Nanobody side chains against an actinomycete thioesterase

A tryptophan sits in a proline-rich loop of the target, a thioesterase from Actinomycetes. The starting nanobody meets this loop along with nonpolar side chains on nearby strands. All structures and binding effects here are computed, not measured.

Target sequence: MRLDEVDVGPIPADHIDGNGHLSVRFIVEIAAHGAHEVLVACGLTDARRASTHQGVFTAEHHLVYLSEMRVDSDLGVYVRILDRSSRAVILLAFVVDRTRRRVTTVLRTVVVSVDLTTRRARPFAPEVAREIDRVMRRHESLSWSPPFPRWGRLSGSRRRRWRRRIAGGLL

Starting nanobody: QVQLQESGGGLVQPGGSLRLSCAASGSIDDLTFLGWYRQAPGKQREPVAISISEGYTDYAEPVKGRFTISRDNAQNKVYLQMNSLKPEDTAVYYCWLFDILEGVESWGQGTQVTVSS

Modelled complex:
Amino acid sequence: MRLDEVDVGPIPADHIDGNGHLSVRFIVEIAAHGAHEVLVACGLTDARRASTHQGVFTAEHHLVYLSEMRVDSDLGVYVRILDRSSRAVILLAFVVDRTRRRVTTVLRTVVVSVDLTTRRARPFAPEVAREIDRVMRRHESLSWSPPFPRWGRLSGSRRRRWRRRIAGGLL
Amino acid sequence: QVQLQESGGGLVQPGGSLRLSCAASGSIDDLTFLGWYRQAPGKQREPVAISISEGYTDYAEPVKGRFTISRDNAQNKVYLQMNSLKPEDTAVYYCWLFDILEGVESWGQGTQVTVSS
Repeated sequence: MRLDEVDVGPIPADHIDGNGHLSVRFIVEIAAHGAHEVLVACGLTDARRASTHQGVFTAEHHLVYLSEMRVDSDLGVYVRILDRSSRAVILLAFVVDRTRRRVTTVLRTVVVSVDLTTRRARPFAPEVAREIDRVMRRHESLSWSPPFPRWGRLSGSRRRRWRRRIAGGLL
Repeated sequence: QVQLQESGGGLVQPGGSLRLSCAASGSIDDLTFLGWYRQAPGKQREPVAISISEGYTDYAEPVKGRFTISRDNAQNKVYLQMNSLKPEDTAVYYCWLFDILEGVESWGQGTQVTVSS
């Protein structure tokens, strides 16, 4: 198994809409939580935040909703780290209904490392960056490319232009 | 695991059309990502078209508007309709399948598409 899997706990009943489906708000929360848990596993923990003031800021979400989610489903989140720079990481999260065998939601998220004291972008701690790279190398053993043509890699000129906007100030 | 068998490649003139087919030996459902990749001489294999589900597809920029991926889950098949073919489309085309739960990829053996000018 090459993608990182994050289990979703029981869905609270007050998070359902009038049709008996999980509301879009909580779908976003589930997908984003899955991506966040992978970063926690890479060392972006509460303990590190408290001791070093290194936190994260979500700069971008791109969401595709493919099917409804039902409260009675066994849900999982499957996560791939696509790329990183010194200060940002791109992740892809798939929300999967295991009961109905469907991908319900695809999230692409850009997460920036920030100094919580100054509220400016900062490099990932070296040990965090190493863990992100380790997970990303495992994910790169998959032969496929991300299906969204607009999913930028944090490469050369695009990474530099994107980084300059983030580094110049949190918007 | 799942075996993939491509068909429908061949020689065609610029502006022509081809339809590639791929038969899968196992079941296809909405947890099965399907796609077509290609490899031109001296180049790395690159994505052409991907289907996450019957309702969601995406395409590489050079083929948008000209190529269409489709799937028939009931018959375990995936197709690539290629219209307005150009010499730059000359490549070996590979069928691809990924099961997201099992984390398993399958590749076809490839079919040659040649667009001669």

Numbering runs sequentially along each chain. Each mutant is made from the working design, the best nanobody so far.

Binder I52, in CDR2, rests against target V103. Will the target be bound less tightly after I52->L?

Prediction: Yes, less tightly. Leucine meets target W151 instead, suggesting that the shape of the branch matters here.

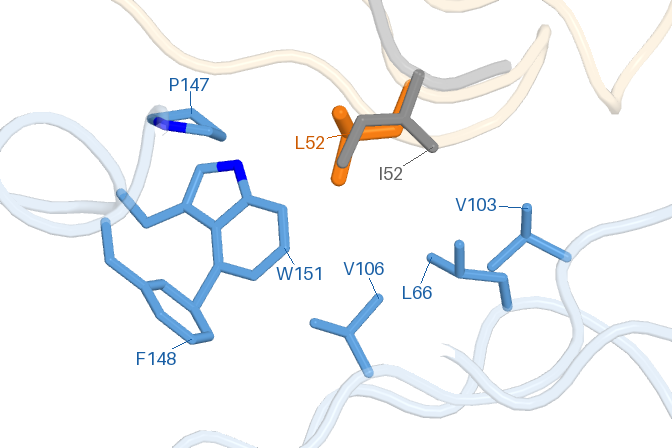
I52->L near target V103 and W151, with the old side chain gray, the new orange and target residues blue. Throughout, dashed lines are the polar contacts of just the one model drawn; the discussion ignores those that don't recur across predictions.

Binder F98, in CDR3, contacts target L3, L142 and W144. Will F98->Y let the binder engage more strongly?

Prediction: Yes, more strongly, and the replacement is kept. Tyrosine retains target L142 and W144 and hydrogen-bonds to the backbone of target M1, while binder L101 and G103 gain backbone bonds nearby. The added hydroxyl probably helps secure the target's N-terminus.

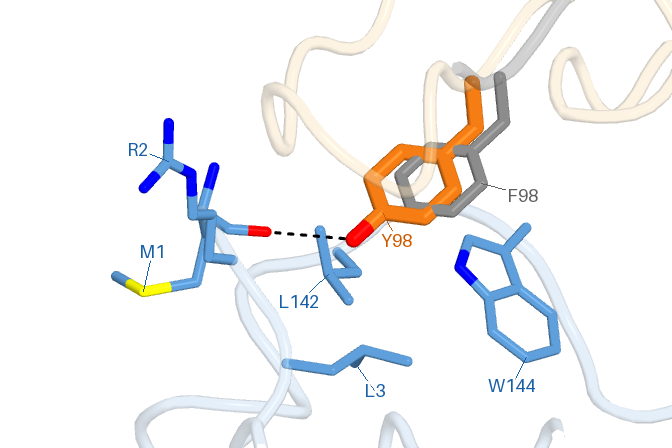
F98->Y near target M1, L142 and W144.

Binder F33, in CDR1, lies against target F94 and V103. Statement: F33->H would impair recognition. True?

Prediction: True, recognition is greatly impaired. Histidine keeps only target F94; a smaller, more polar ring seems ill suited to this greasy patch.

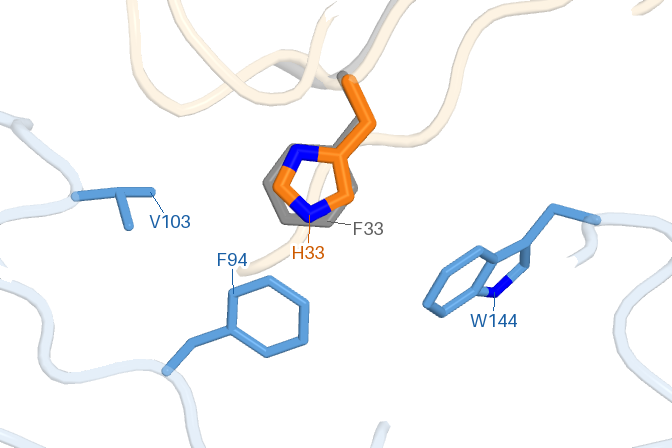
F33->H near target F94 and V103.

Binder F33 touches that same patch, while D58 contacts target F148 and binder Y59 grazes it. Is the mutant with F33->Q, D58->S and Y59->F a better binder than the working design?

Prediction: No, it is much poorer. Glutamine only brushes target F94 and W144, serine meets target P147 and F148, and the new phenylalanine has no lasting contact. Losing the ring at 33 is a plausible cause, though not isolated.

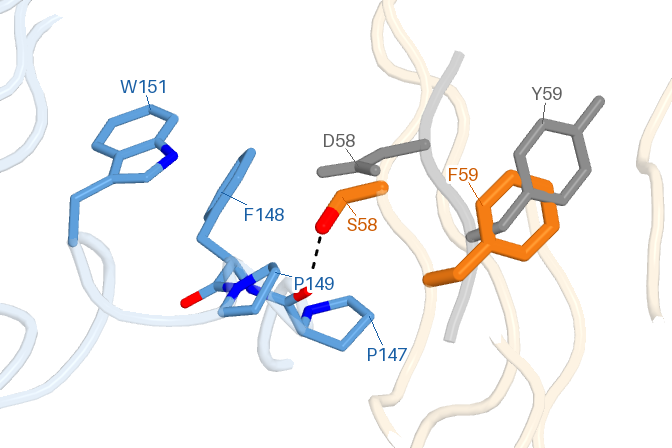
D58->S and Y59->F near target P147 and F148.

Binder D29 forms a salt bridge with target R101, while binder F33 and Y98 make the contacts described above. Will the target be bound less tightly after D29->Y, F33->Y and Y98->V?

Prediction: Yes, far less tightly. No reliable arrangement of the complex emerges, so contacts cannot explain the loss.

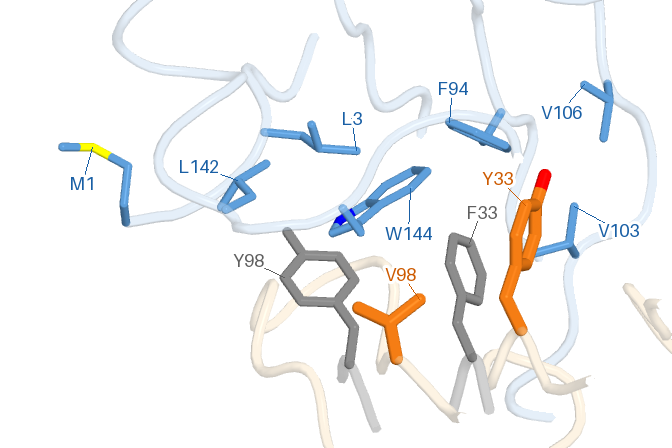
F33->Y and Y98->V near target M1, F94 and W144.

Binder E105 lies against target L142 and hydrogen-bonds to target S143 and the W144 backbone. Will E105->K strengthen engagement?

Prediction: No, engagement weakens. Lysine touches target S143 without those bonds, probably because it cannot accept hydrogen bonds as a carboxylate does.

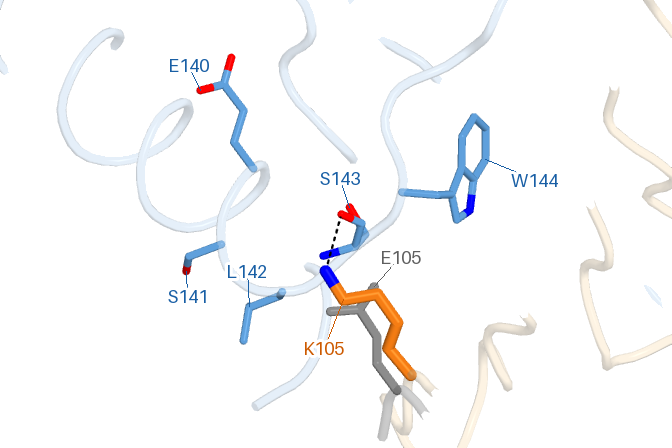
E105->K near target L142, S143 and W144.

Binder S53 just grazes target L66. Statement: S53->Y would impair recognition. True?

Prediction: True, recognition suffers. Tyrosine settles against target L66, but binder F33, Y98 and I100 each lose contact elsewhere. Its bulk may unsettle the wider interface.

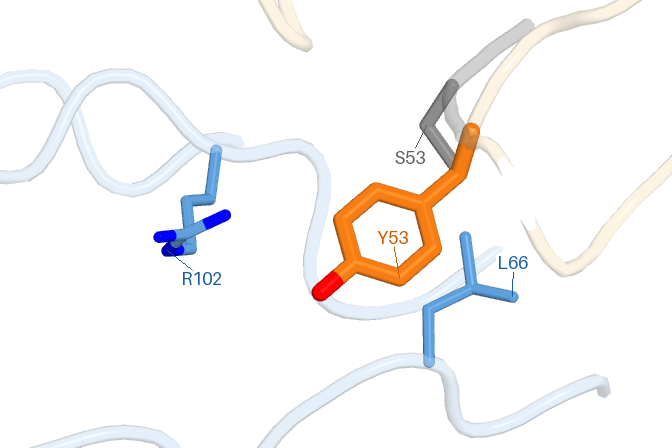
S53->Y near target L66 and R102.

Binder I100 nestles among target L3, Y78, F94 and V96. Is the I100->L mutant a better binder?

Prediction: No, they are on par, so isoleucine stays. Leucine retains only target L3, and the contacts do not explain why this costs so little.

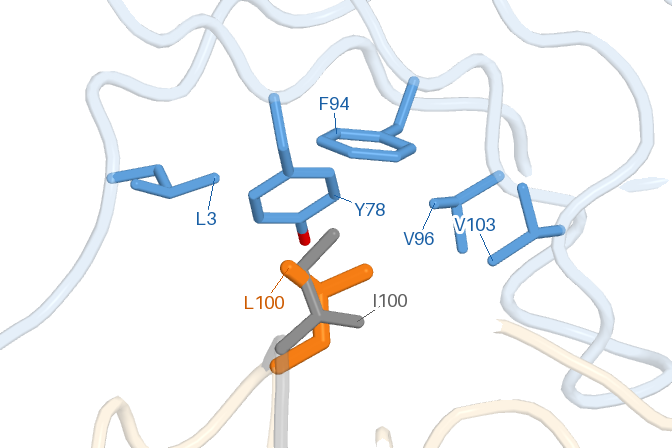
I100->L near target L3, Y78, F94 and V96.

Binder L31 contacts target V96, R101 and R102, and binder D58 meets target F148. Binder L101 touches target Y78 and bonds through its backbone to target R2. Will the target be bound less tightly after L31->I, D58->Y and L101->M?

Prediction: No, more tightly, and all three are kept. The binder shifts: its I31 has no stable contact, its Y58 meets target W144, and its M101 reaches target R98 and R101. Binder F33 also gains contact with W144, and binder Y37 hydrogen-bonds to it. Enclosing the tryptophan may help, but no single replacement can be credited.

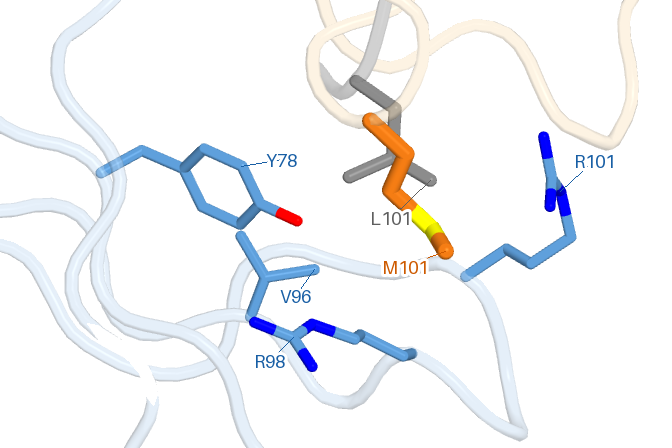
L101->M near target Y78, R98 and R101.

In the new working design, I100 still sits among target L3, Y78, F94 and V96. Will I100->L now let the binder engage more strongly?

Prediction: No, about as strongly, and isoleucine again stays. Leucine keeps the same partners, suggesting that this patch accepts either isomer.

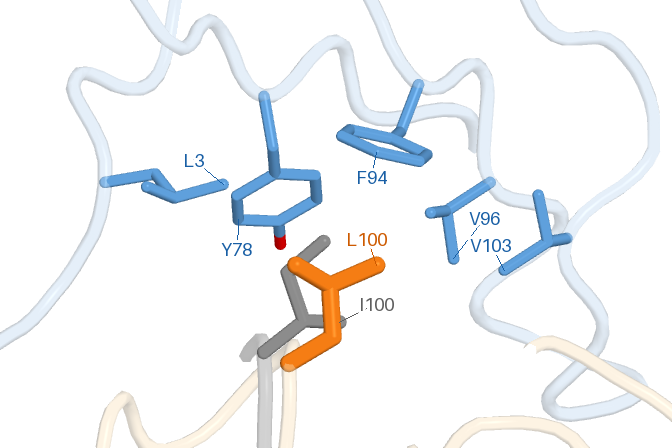
I100->L beside target L3, Y78, F94 and V96.

Binder Y98 touches target M1 and hydrogen-bonds to the backbones of target M1 and L3. Statement: Y98->R would impair recognition. True?

Prediction: True, and severely. Arginine keeps the M1 bond but loses the L3 bond, and binder E102 and G103 lose their backbone bonds to the N-terminus. A flexible, charged chain probably organizes this region less well than a ring.

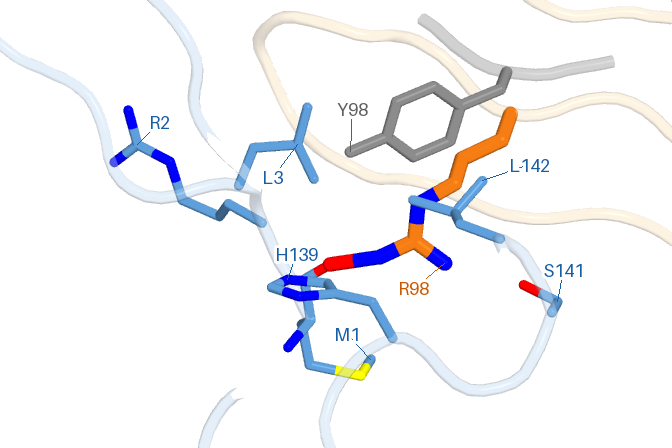
Y98->R near target M1, L3 and L142.

Binder W96 presses against target L142 and W144. Does W96->N make a better binder?

Prediction: No, the two are comparable, and tryptophan stays. Asparagine only skims target W144, but new contacts from binder D30 and F33 to target V103 may compensate.

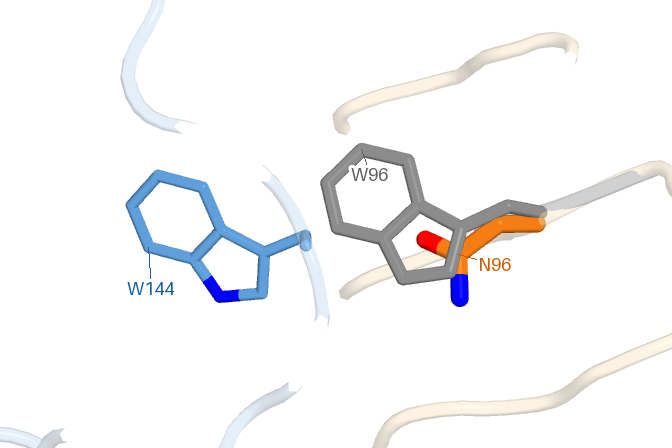
W96->N near target W144, with the old binder laid onto the new pose.

Binder Y58 leans on target W144. Will the target be bound less tightly after Y58->E?

Prediction: No, about equally tightly; tyrosine stays. The binder shifts, glutamate meets target P147, and binder Y37 bonds to the backbone of target S145. This alternative arrangement apparently serves as well.

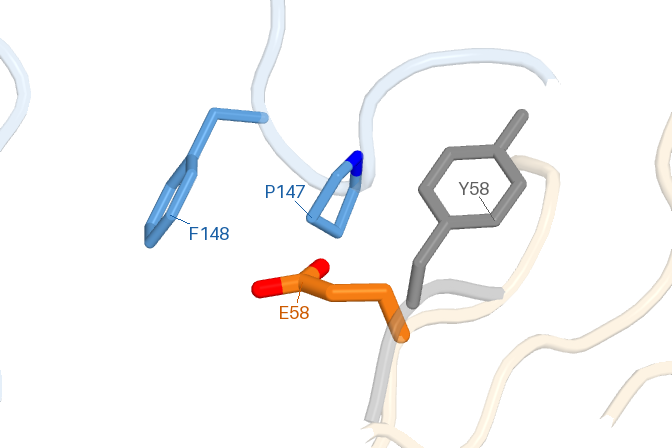
Y58->E near target P147 and F148, with the old binder laid onto the new pose.

Binder Y56 spans target V64, L66, P146 and P147, hydrogen-bonding to the P147 backbone. Will Y56->N let the binder engage more strongly?

Prediction: No, less strongly. The pose moves and asparagine keeps only target L66, likely being too short to bridge strand and loop.

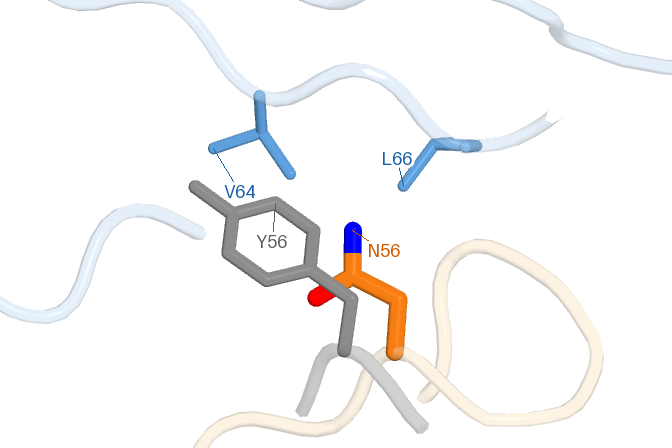
Y56->N near target V64 and L66, with the old binder laid onto the new pose.

Binder D30 forms a salt bridge with target R101. Statement: D30->E would impair recognition. True?

Prediction: Not true; recognition holds steady, and aspartate stays. Glutamate preserves the bridge, so the extra length seems unimportant.

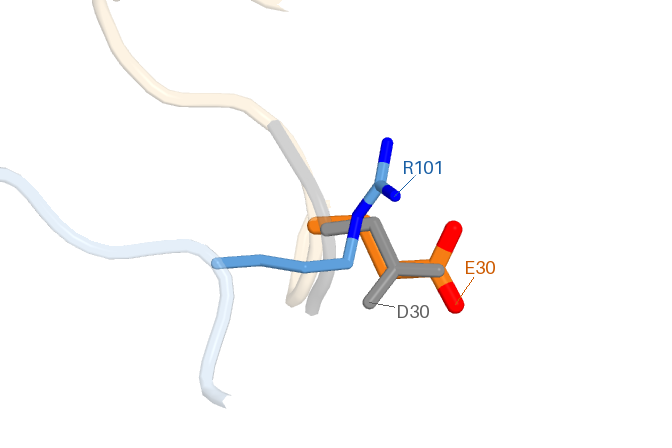
D30->E near target R101.

Binder G103 shares a backbone hydrogen bond with target M1. Is the G103->E mutant a better binder than the working design?

Prediction: No, it is poorer. Glutamate bonds to the backbones of target R2 and L3, but the binder shifts, and its Y37 and P47 lose interactions with target W144. Making room for a side chain may cost more than it gains.

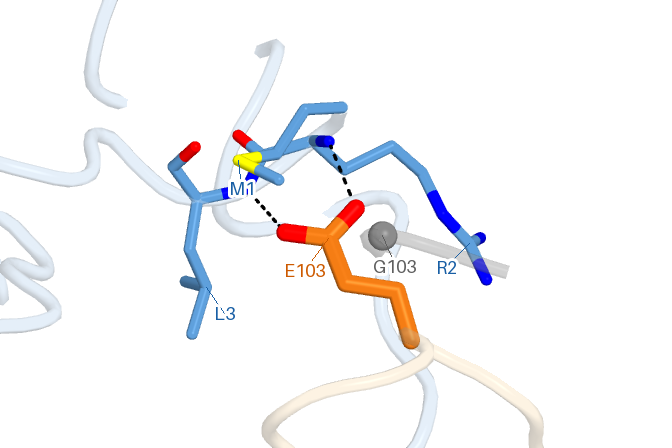
G103->E near target M1, R2 and L3.

Binder E102 hydrogen-bonds through its backbone to target R2. Will the target be bound less tightly after E102->T?

Prediction: No, more tightly, and threonine is kept. It hardly reaches R2, but binder F33, W96 and M101 gain contacts with target L142, S141 and V96, respectively. Other contacts are lost, so the reason is uncertain and may be indirect.

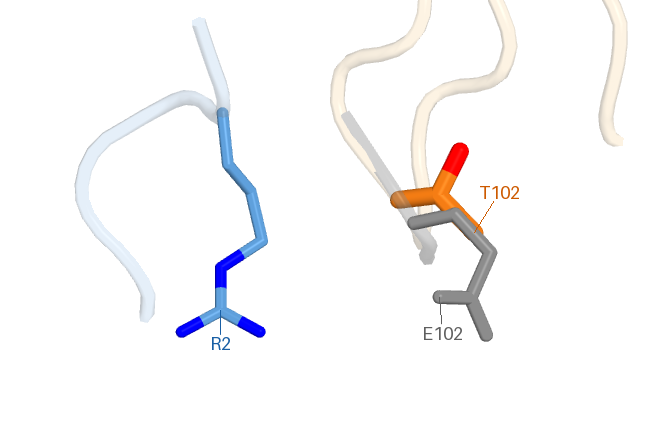
E102->T near target R2.

Binder I31 contacts target R101 and R102, binder G55 grazes target R165, and binder I100 occupies its nonpolar patch. Will I31->W, G55->K and I100->V strengthen engagement?

Prediction: No, engagement is far weaker. Tryptophan adds target V96 and R98, and lysine bonds to the backbone of target L66, but valine keeps only target Y78 as the pose shifts. An underfilled patch or added bulk could be responsible; the effects cannot be separated.

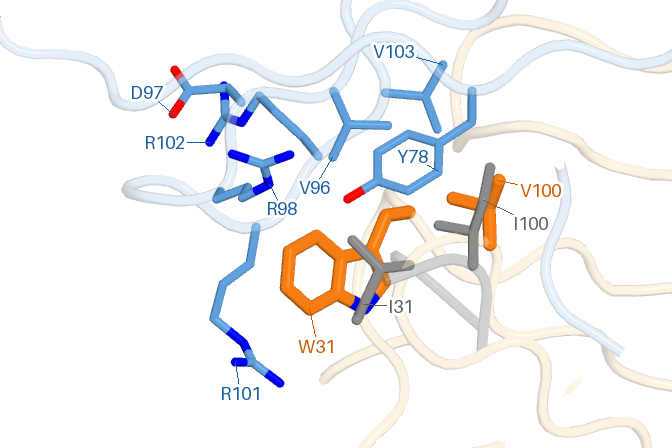
I31->W and I100->V near target Y78, V96 and R101.

The best design overall carries L31->I, D58->Y, F98->Y, L101->M and E102->T. It is predicted to bind far better than the start, with a confidently modelled interface.

Final nanobody: QVQLQESGGGLVQPGGSLRLSCAASGSIDDITFLGWYRQAPGKQREPVAISISEGYTYYAEPVKGRFTISRDNAQNKVYLQMNSLKPEDTAVYYCWLYDIMTGVESWGQGTQVTVSS

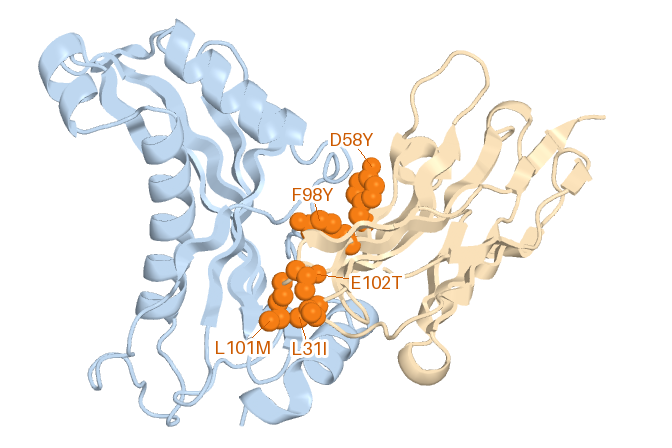
The final complex, with the target pale blue, the binder pale orange and side chains that differ from the start as orange spheres.

The predictions favor a binder that surrounds target W144 while holding the target's N-terminus and nonpolar strands. On the binder, that means phenylalanine at 33, tyrosine at 56 to bridge strand and loop, and tyrosine at 98 with glycine at 103 to bond to the N-terminal backbone. Isoleucine or leucine suits 100, threonine beats glutamate at 102, and glutamate beats lysine at 105. Acidic CDR1 residues complement target R101, while binder positions 58 and 96 tolerate the polar replacements tried there singly.

The predictions disfavor polar replacements at 33, leucine at 52, a large ring at 53, a short side chain at 56, arginine at 98 and glutamate at 103. They also caution against judging a replacement by its own new contacts, since the rest of the interface can give up more than it gains.